A binder for this site on the DUF4440 domain-containing protein from Pinirhizobacter soli has to handle two kinds of chemistry at once. A target helix offers nonpolar valines surrounded by charged side chains, while the neighboring strands present a tyrosine ring and polar groups that need well-placed hydrogen bond partners.

The target sequence: MSAPTRDAWLELRELEPIFHTAAYGPTRQDAECFVDENFWEVGGSGTAYSRDVVLQVVQERLAKGDPESIPLDDFQCREVGAGVFLVTYVLHQPDRPTRRSTLWRSTPEGWKMLYHQGTPINTQP

The starting design, a 69-residue minibinder: PLSPEARRARELFERMERISARSSSPERREEAESEISRVLSEFYELFRRAPSDEEVRRLFDEFLRHFFN

Backbone model:
């Protein structure tokens, strides 16, 4: 593993699972610093959400005040383009294991997530 | 028996399921996103008004986990 890939692995491991770690800061505005202007995601139910809806969810989670450590396995990080990294892992939420993928871009201002998808394991087509 | 807030939370959860089932394409969701944002806001208001109601809290946790990441 080259030094830039190892550095990305270590840094992105601190940011995953997205929005469920302390690294994003205490406010929605702090979390926005890690989110590309064109970010979107697909949830485990198959519905796609825009950046604004995802940030509304982030804001509501912060107000709810439930930070938690969620076990994850098989964390992998691979540079797939210049400064663009694909992260994959398995996330073990209660009764709901999912496979996750996140595309990240390294920028002078820091890491920006581009896309995220969660797919339920053995529970949906 | 469920409190009025817990019954409403179940209705919001079911409404979200119907929104998800009605969407014609994941990429074309402008109308659905307005409805989703309203459901999110209403669910949060239930949580804010009844923060110690265990069923409201459980349903809100499940709602966020089930539909979002």
């Amino acid at each position: 593993m080259s030094a830039p890939t190892r550095d990305a692995w270590l840094e992105l491991r601190e940011l995953e699972p997205i929005f469920h770690t302390a690294a994003y800061g205490p406010t929605r505005q702090d979390a926005e610093c890690f989110v590309d202007e064109n970010f979107w995601e697909v949830g485990g139910s198959g519905t796609a959400y825009s950046r604004d809806v995802v940030l509304q969810v982030v804001q509501e989670r912060l107000a709810k005040g439930d930070p938690e450590s969620i076990p994850l396995d098989d964390f992998q990080c691979r540079e797939v383009g210049a400064g663009v990294f694909l992260v994959t892992y398995v996330l073990h939420q209660p009764d709901r294991p999912t496979r996750r993928s996140t595309l990240w871009r390294s920028t002078p201002e820091g890491w920006k997530m581009l896309y995220h998808q969660g797919t339920p394991i053995n529970t949906q087509p | 028996p469920l409190s009025p807030e817990a019954r409403r939370a179940r209705e919001l959860f079911e409404r979200m399921e119907r929104i998800s089932a009605r969407s014609s394409s994941p990429e074309r969701r402008e109308e659905a996103e307005s409805e989703i944002s309203r459901v999110l806001s209403e669910f949060y208001e239930l949580f804010r008004r009844a923060p110690s109601d265990e069923e409201v809290r459980r349903l809100f946790d499940e709602f966020l986990r089930h539909f979002f990441n």

All structures and outcomes here are computed, and none has been confirmed by experiment.

The binder has three helices. Helix 1 reaches the target's strands, helix 2 lies along the target's helix, and helix 3 leads into a short tail, F68 and N69. Each round makes substitutions in the parent, the best design so far.

Round 1 tries D61A, which is predicted to bind far worse. In helix 3, D61 forms a salt bridge with target K64, whereas alanine makes no lasting contact. Since nothing else is substituted, the lost charge pair is the likely cause.

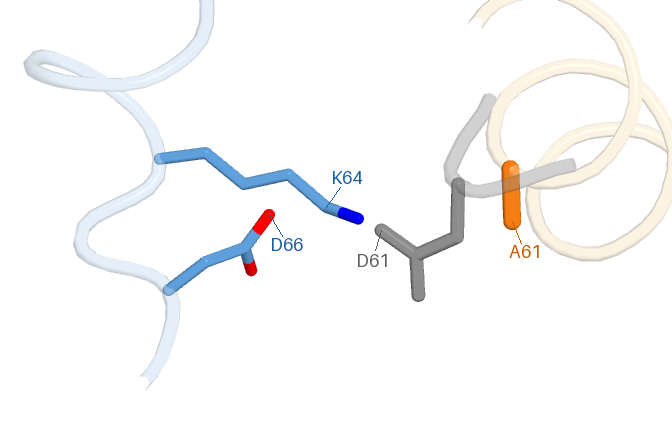
D61A beside target K64 and D66, with the old side chain in gray, the new one in orange and target residues in blue. These views use one predicted model apiece and draw its polar contacts as dashes; the discussion ignores those that don't recur across predictions.

Round 2 combines Y44D, F47E, L64F and F67Q, and the calculation strongly disfavors the set. In the parent, the helix 2 rings Y44 and F47 cover target E60, A63 and K64. Replacing them with acids may strip that cover and repel target E60, but the variant cannot be placed reliably, and no single substitution can be blamed.

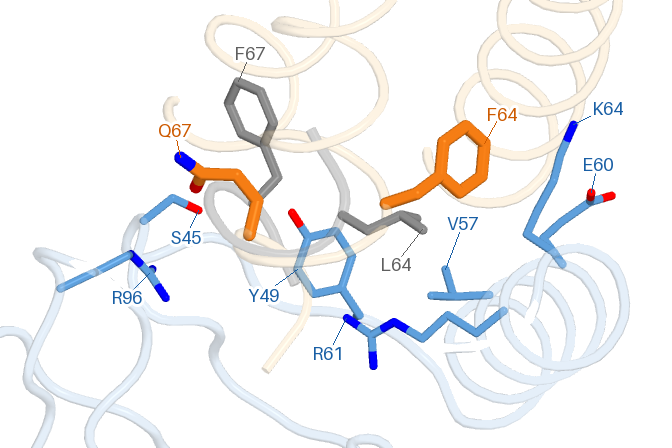
F67Q and L64F among target Y49, V57, E60, R61 and K64.

With R65P in round 3, predicted affinity decreases sharply. R65 rests against target Q93, and its backbone hydrogen bonds to target R96. Proline restricts the backbone and lacks an amide hydrogen, so it may distort the end of helix 3. No dependable binding arrangement emerges.

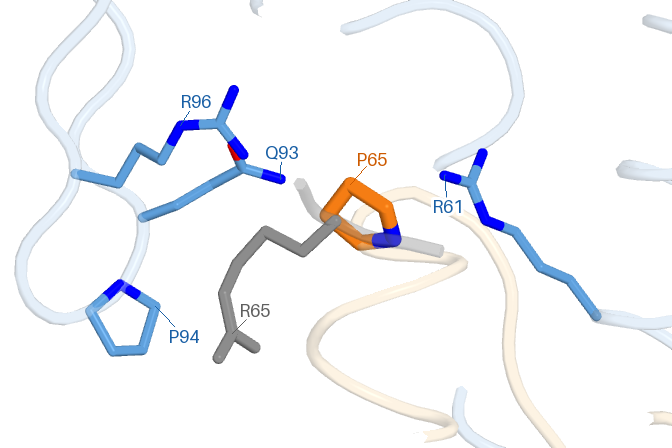
R65P overlaid on the parent's pose, near target R61, Q93, P94 and R96.

Round 4 makes F67V, and the design is much less likely to bind, by the model. Valine keeps this helix 3 position's backbone hydrogen bond to target Y49. Elsewhere, despite some new contacts, binder S20 loses its bond to target T47 and binder N69 stops packing against target E41 and H116. The ring may help position the rest of the interface.

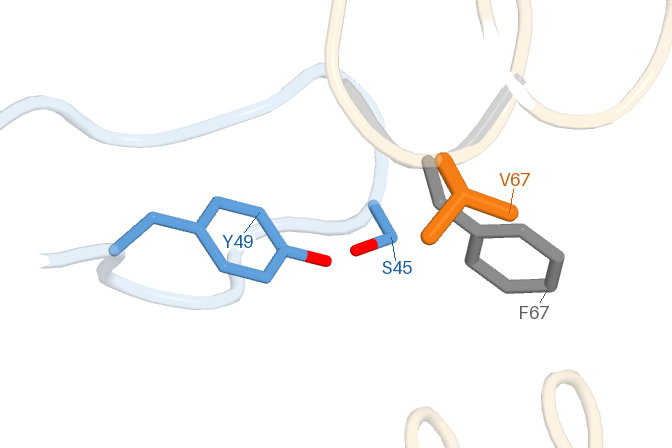
F67V next to target S45 and Y49.

Round 5 brings E33D, F60M, D61N and R65K, which together are predicted to bind worse. The shorter D33 in helix 2 still bonds to the side chain of target S50 but no longer to its backbone. M60 and N61 only graze target K64, giving up both ring packing and the salt bridge. Any of these losses could contribute.

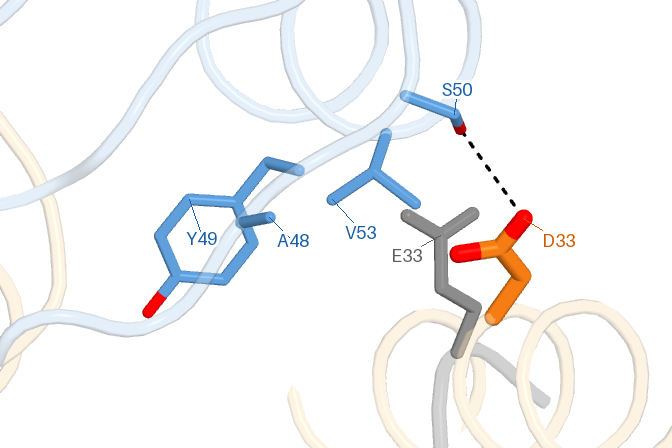
E33D with target A48, Y49, S50 and V53.

In round 6, R29V decreases predicted affinity. Valine adds a contact with target A48 from a helix 2 position that had no steady partner, yet the distant binder N69 loses its hold on target V42, R100 and H116. The local contacts do not explain the decline.

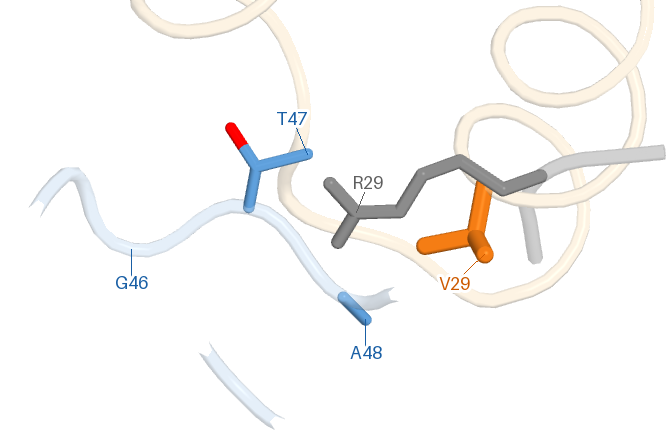
R29V alongside target G46, T47 and A48.

P26M, F47K, L64R and F68Y make up round 7 and are heavily disfavored by the calculation. The model finds no convincing placement. One plausible difficulty is that binder K47 and R64 put positive charges near target K64 and R61, where the parent has nonpolar side chains.

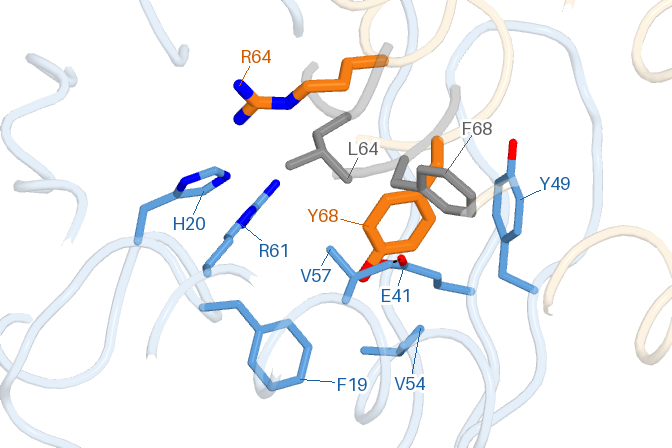
F68Y and L64R with target H20, E41, Y49, V57 and R61.

Round 8 tests M16F in helix 1, and predicted affinity decreases steeply. Methionine lies against target Y49, while phenylalanine hardly reaches it. A rigid ring may fit poorly where a flexible chain can adapt, though this small contact change hardly explains so large an effect.

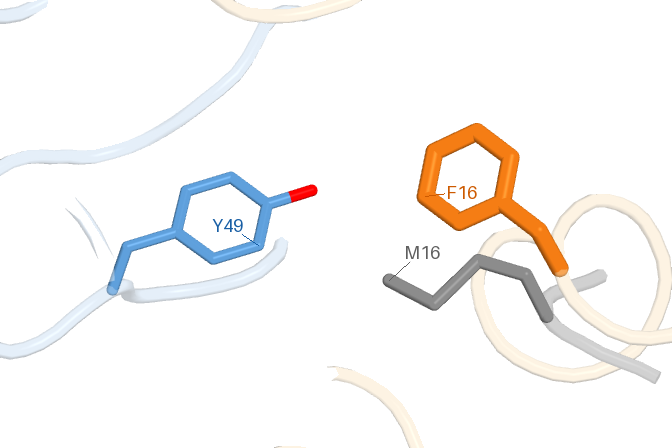
M16F beside target Y49.

F68R, in round 9, is predicted to bind far worse. The tail's F68 sits on target Y49 and V57, spanning strand and helix. A charged arginine is probably a poor match for this nonpolar patch, and the variant has no trustworthy pose.

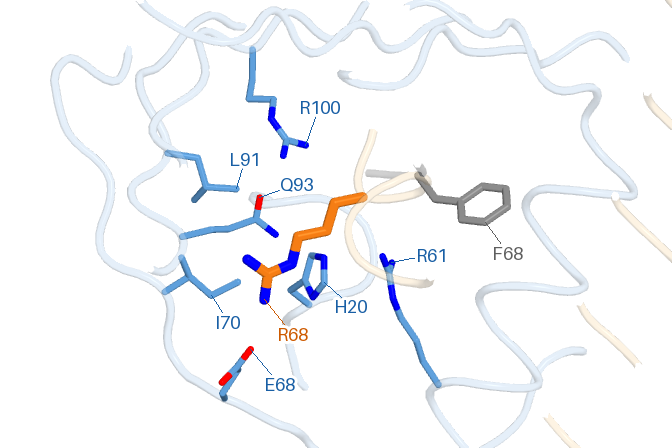
F68R overlaid on the parent's pose, near target H20, R61, Q93 and R100.

Round 10 introduces E33R, I36L, F67I and N69D, leaving the design far less likely to bind, by the model. The binder takes a different pose, with D69 paired to target R6. Gone are the bonds from E33 to target S50, the packing of I36 against target Y49, and the network linking N69 to target H20, E41 and V42. An aspartate would plausibly be unwelcome beside target E41.

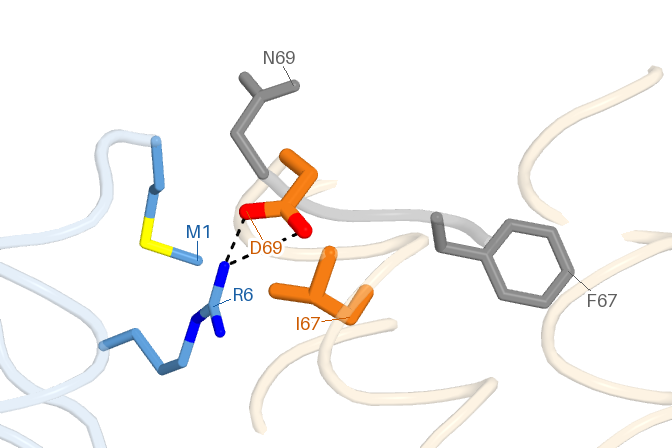
N69D and F67I near target M1 and R6, with the parent overlaid on the variant's pose.

Round 11 tries I36L, Y44F, H66Y and N69F, a combination the calculation strongly disfavors. F69 finds packing against target H20, I70, L91 and Q93, but a ring cannot reproduce asparagine's side-chain hydrogen bonds. The pose shifts, and helix 1 loses contacts with target T47 and Y49. The new nonpolar contacts apparently do not compensate.

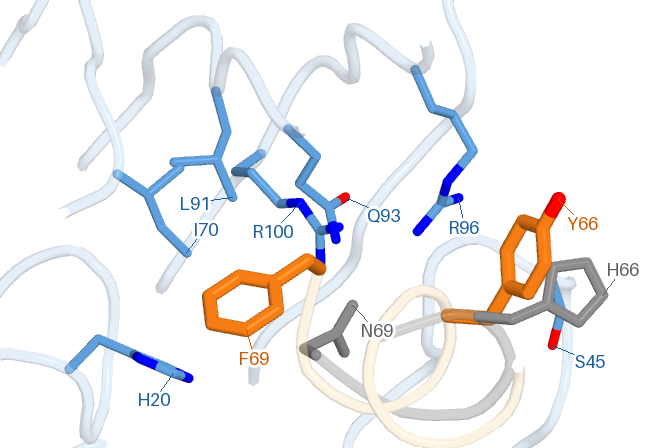
N69F and H66Y among target H20, S45, I70, L91, Q93 and R96.

With I36V, L40M, L64A and N69Q in round 12, predicted affinity decreases greatly. Binder positions 36 and 64 lose nonpolar bulk, L40 is replaced where it meets the target helix, and the terminal amide moves out by one carbon. Without a reliable pose, the cause stays open.

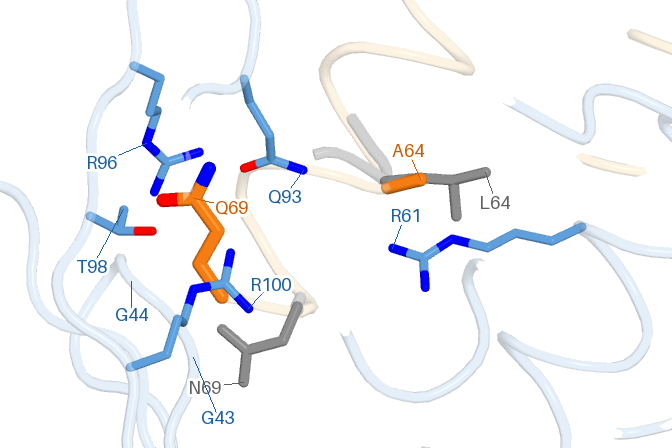
N69Q and L64A overlaid on the parent's pose, near target G43, R61, R96 and R100.

Round 13 combines R29S, I36V, L40S and H66Q, and the result is predicted to bind worse. V36 still meets target Y49, but S40 trades leucine's packing against target Q56, V57 and E60 for a hydrogen bond to that glutamate. This may leave the target's valine poorly covered. As in round 6, which also replaced R29, binder N69 loses contacts.

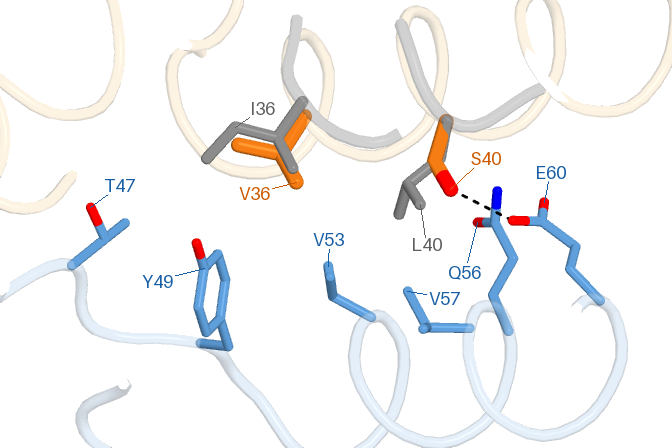
L40S and I36V facing target Y49, V53, Q56, V57 and E60.

Round 14 applies I19A, S37I, Y44G and L64F, still to the starting design, and predicted affinity increases. In helix 2, S37 hydrogen bonded to target Q56, whereas I37 lies across target D52, V53 and Q56. In helix 3, L64 only brushed the target, whereas F64 settles against target V57, E60 and R61. G44 gives up tyrosine's packing, but binder R48 gains a salt bridge with target E60. A19 has no steady partner.

Fuller nonpolar coverage of the target helix is a reasonable explanation, although no substitution is isolated and L64F also appeared in the disfavored round 2. All four carry forward into the new parent.

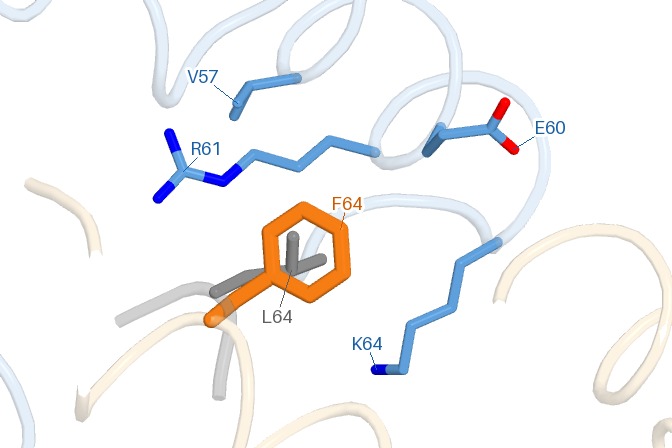
L64F with target V57, E60, R61 and K64.

Round 15 adds L40I, R65E, H66D and F68I, and the design is less likely to bind, by the model. E65 and D66 form salt bridges with target R61 and R96, and I68 still contacts target Y49 and V57. However, binder E33 loses its bond to the backbone of target S50, and binder F67 its bond to target Y49. Those losses may outweigh the new charge pairs, and the parent stays.

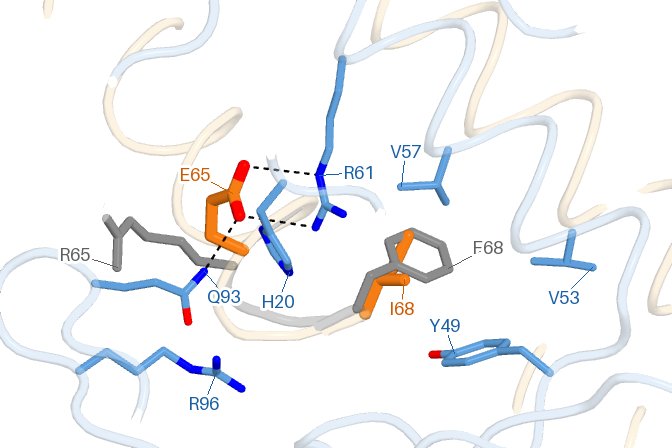
F68I and R65E among target H20, Y49, V57, R61, Q93 and R96.

Round 16 makes S20V in helix 1, which is favored by the calculation. This serine bonded to target T47 in the starting design, but in the current parent it only skims target T47 and Y49. Valine nestles against the threonine, so it seems to replace an underused hydroxyl with useful nonpolar surface. Binder N69 regains packing with target E41, while binder M16 loses its contact with target Y49. The substitution is kept.

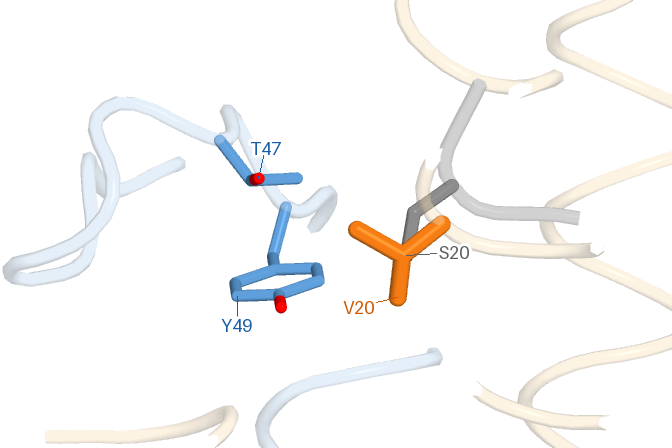
S20V beside target T47 and Y49.

The best design carries I19A, S20V, S37I, Y44G and L64F, and is predicted to bind far better than the start.

Its sequence: PLSPEARRARELFERMERAVARSSSPERREEAESEIIRVLSEFGELFRRAPSDEEVRRLFDEFFRHFFN

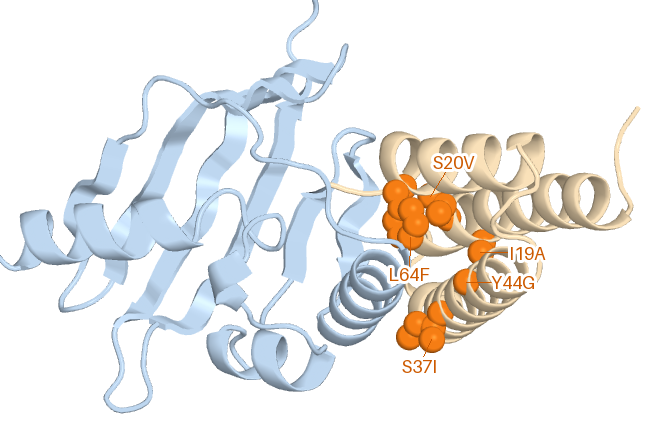
The final complex, with the target in pale blue, the binder in pale orange and side chains that differ from the start as orange spheres.

The predictions favor a binder that covers the target helix around V53 and V57 with nonpolar side chains, here I36, I37, L40 and F64. They also favor a small nonpolar residue at binder position 20 against target T47, and phenylalanine at 68 between target Y49 and V57. Target K64 is best served by an acid at binder position 61, with the binder's F47 and F60 rings alongside. The preferred polar anchors are E33 at target S50 and N69 at target H20, E41 and V42, though both were varied only in combinations.

In the binder, the calculations argue against removing the charge at 61, placing proline at 65 or arginine at 68, shrinking F67 to valine, and making M16F or R29V. More tentatively, they disfavor charges at 47 and 64, and new contacts that come at the expense of the hydrogen bonds along the target's strands.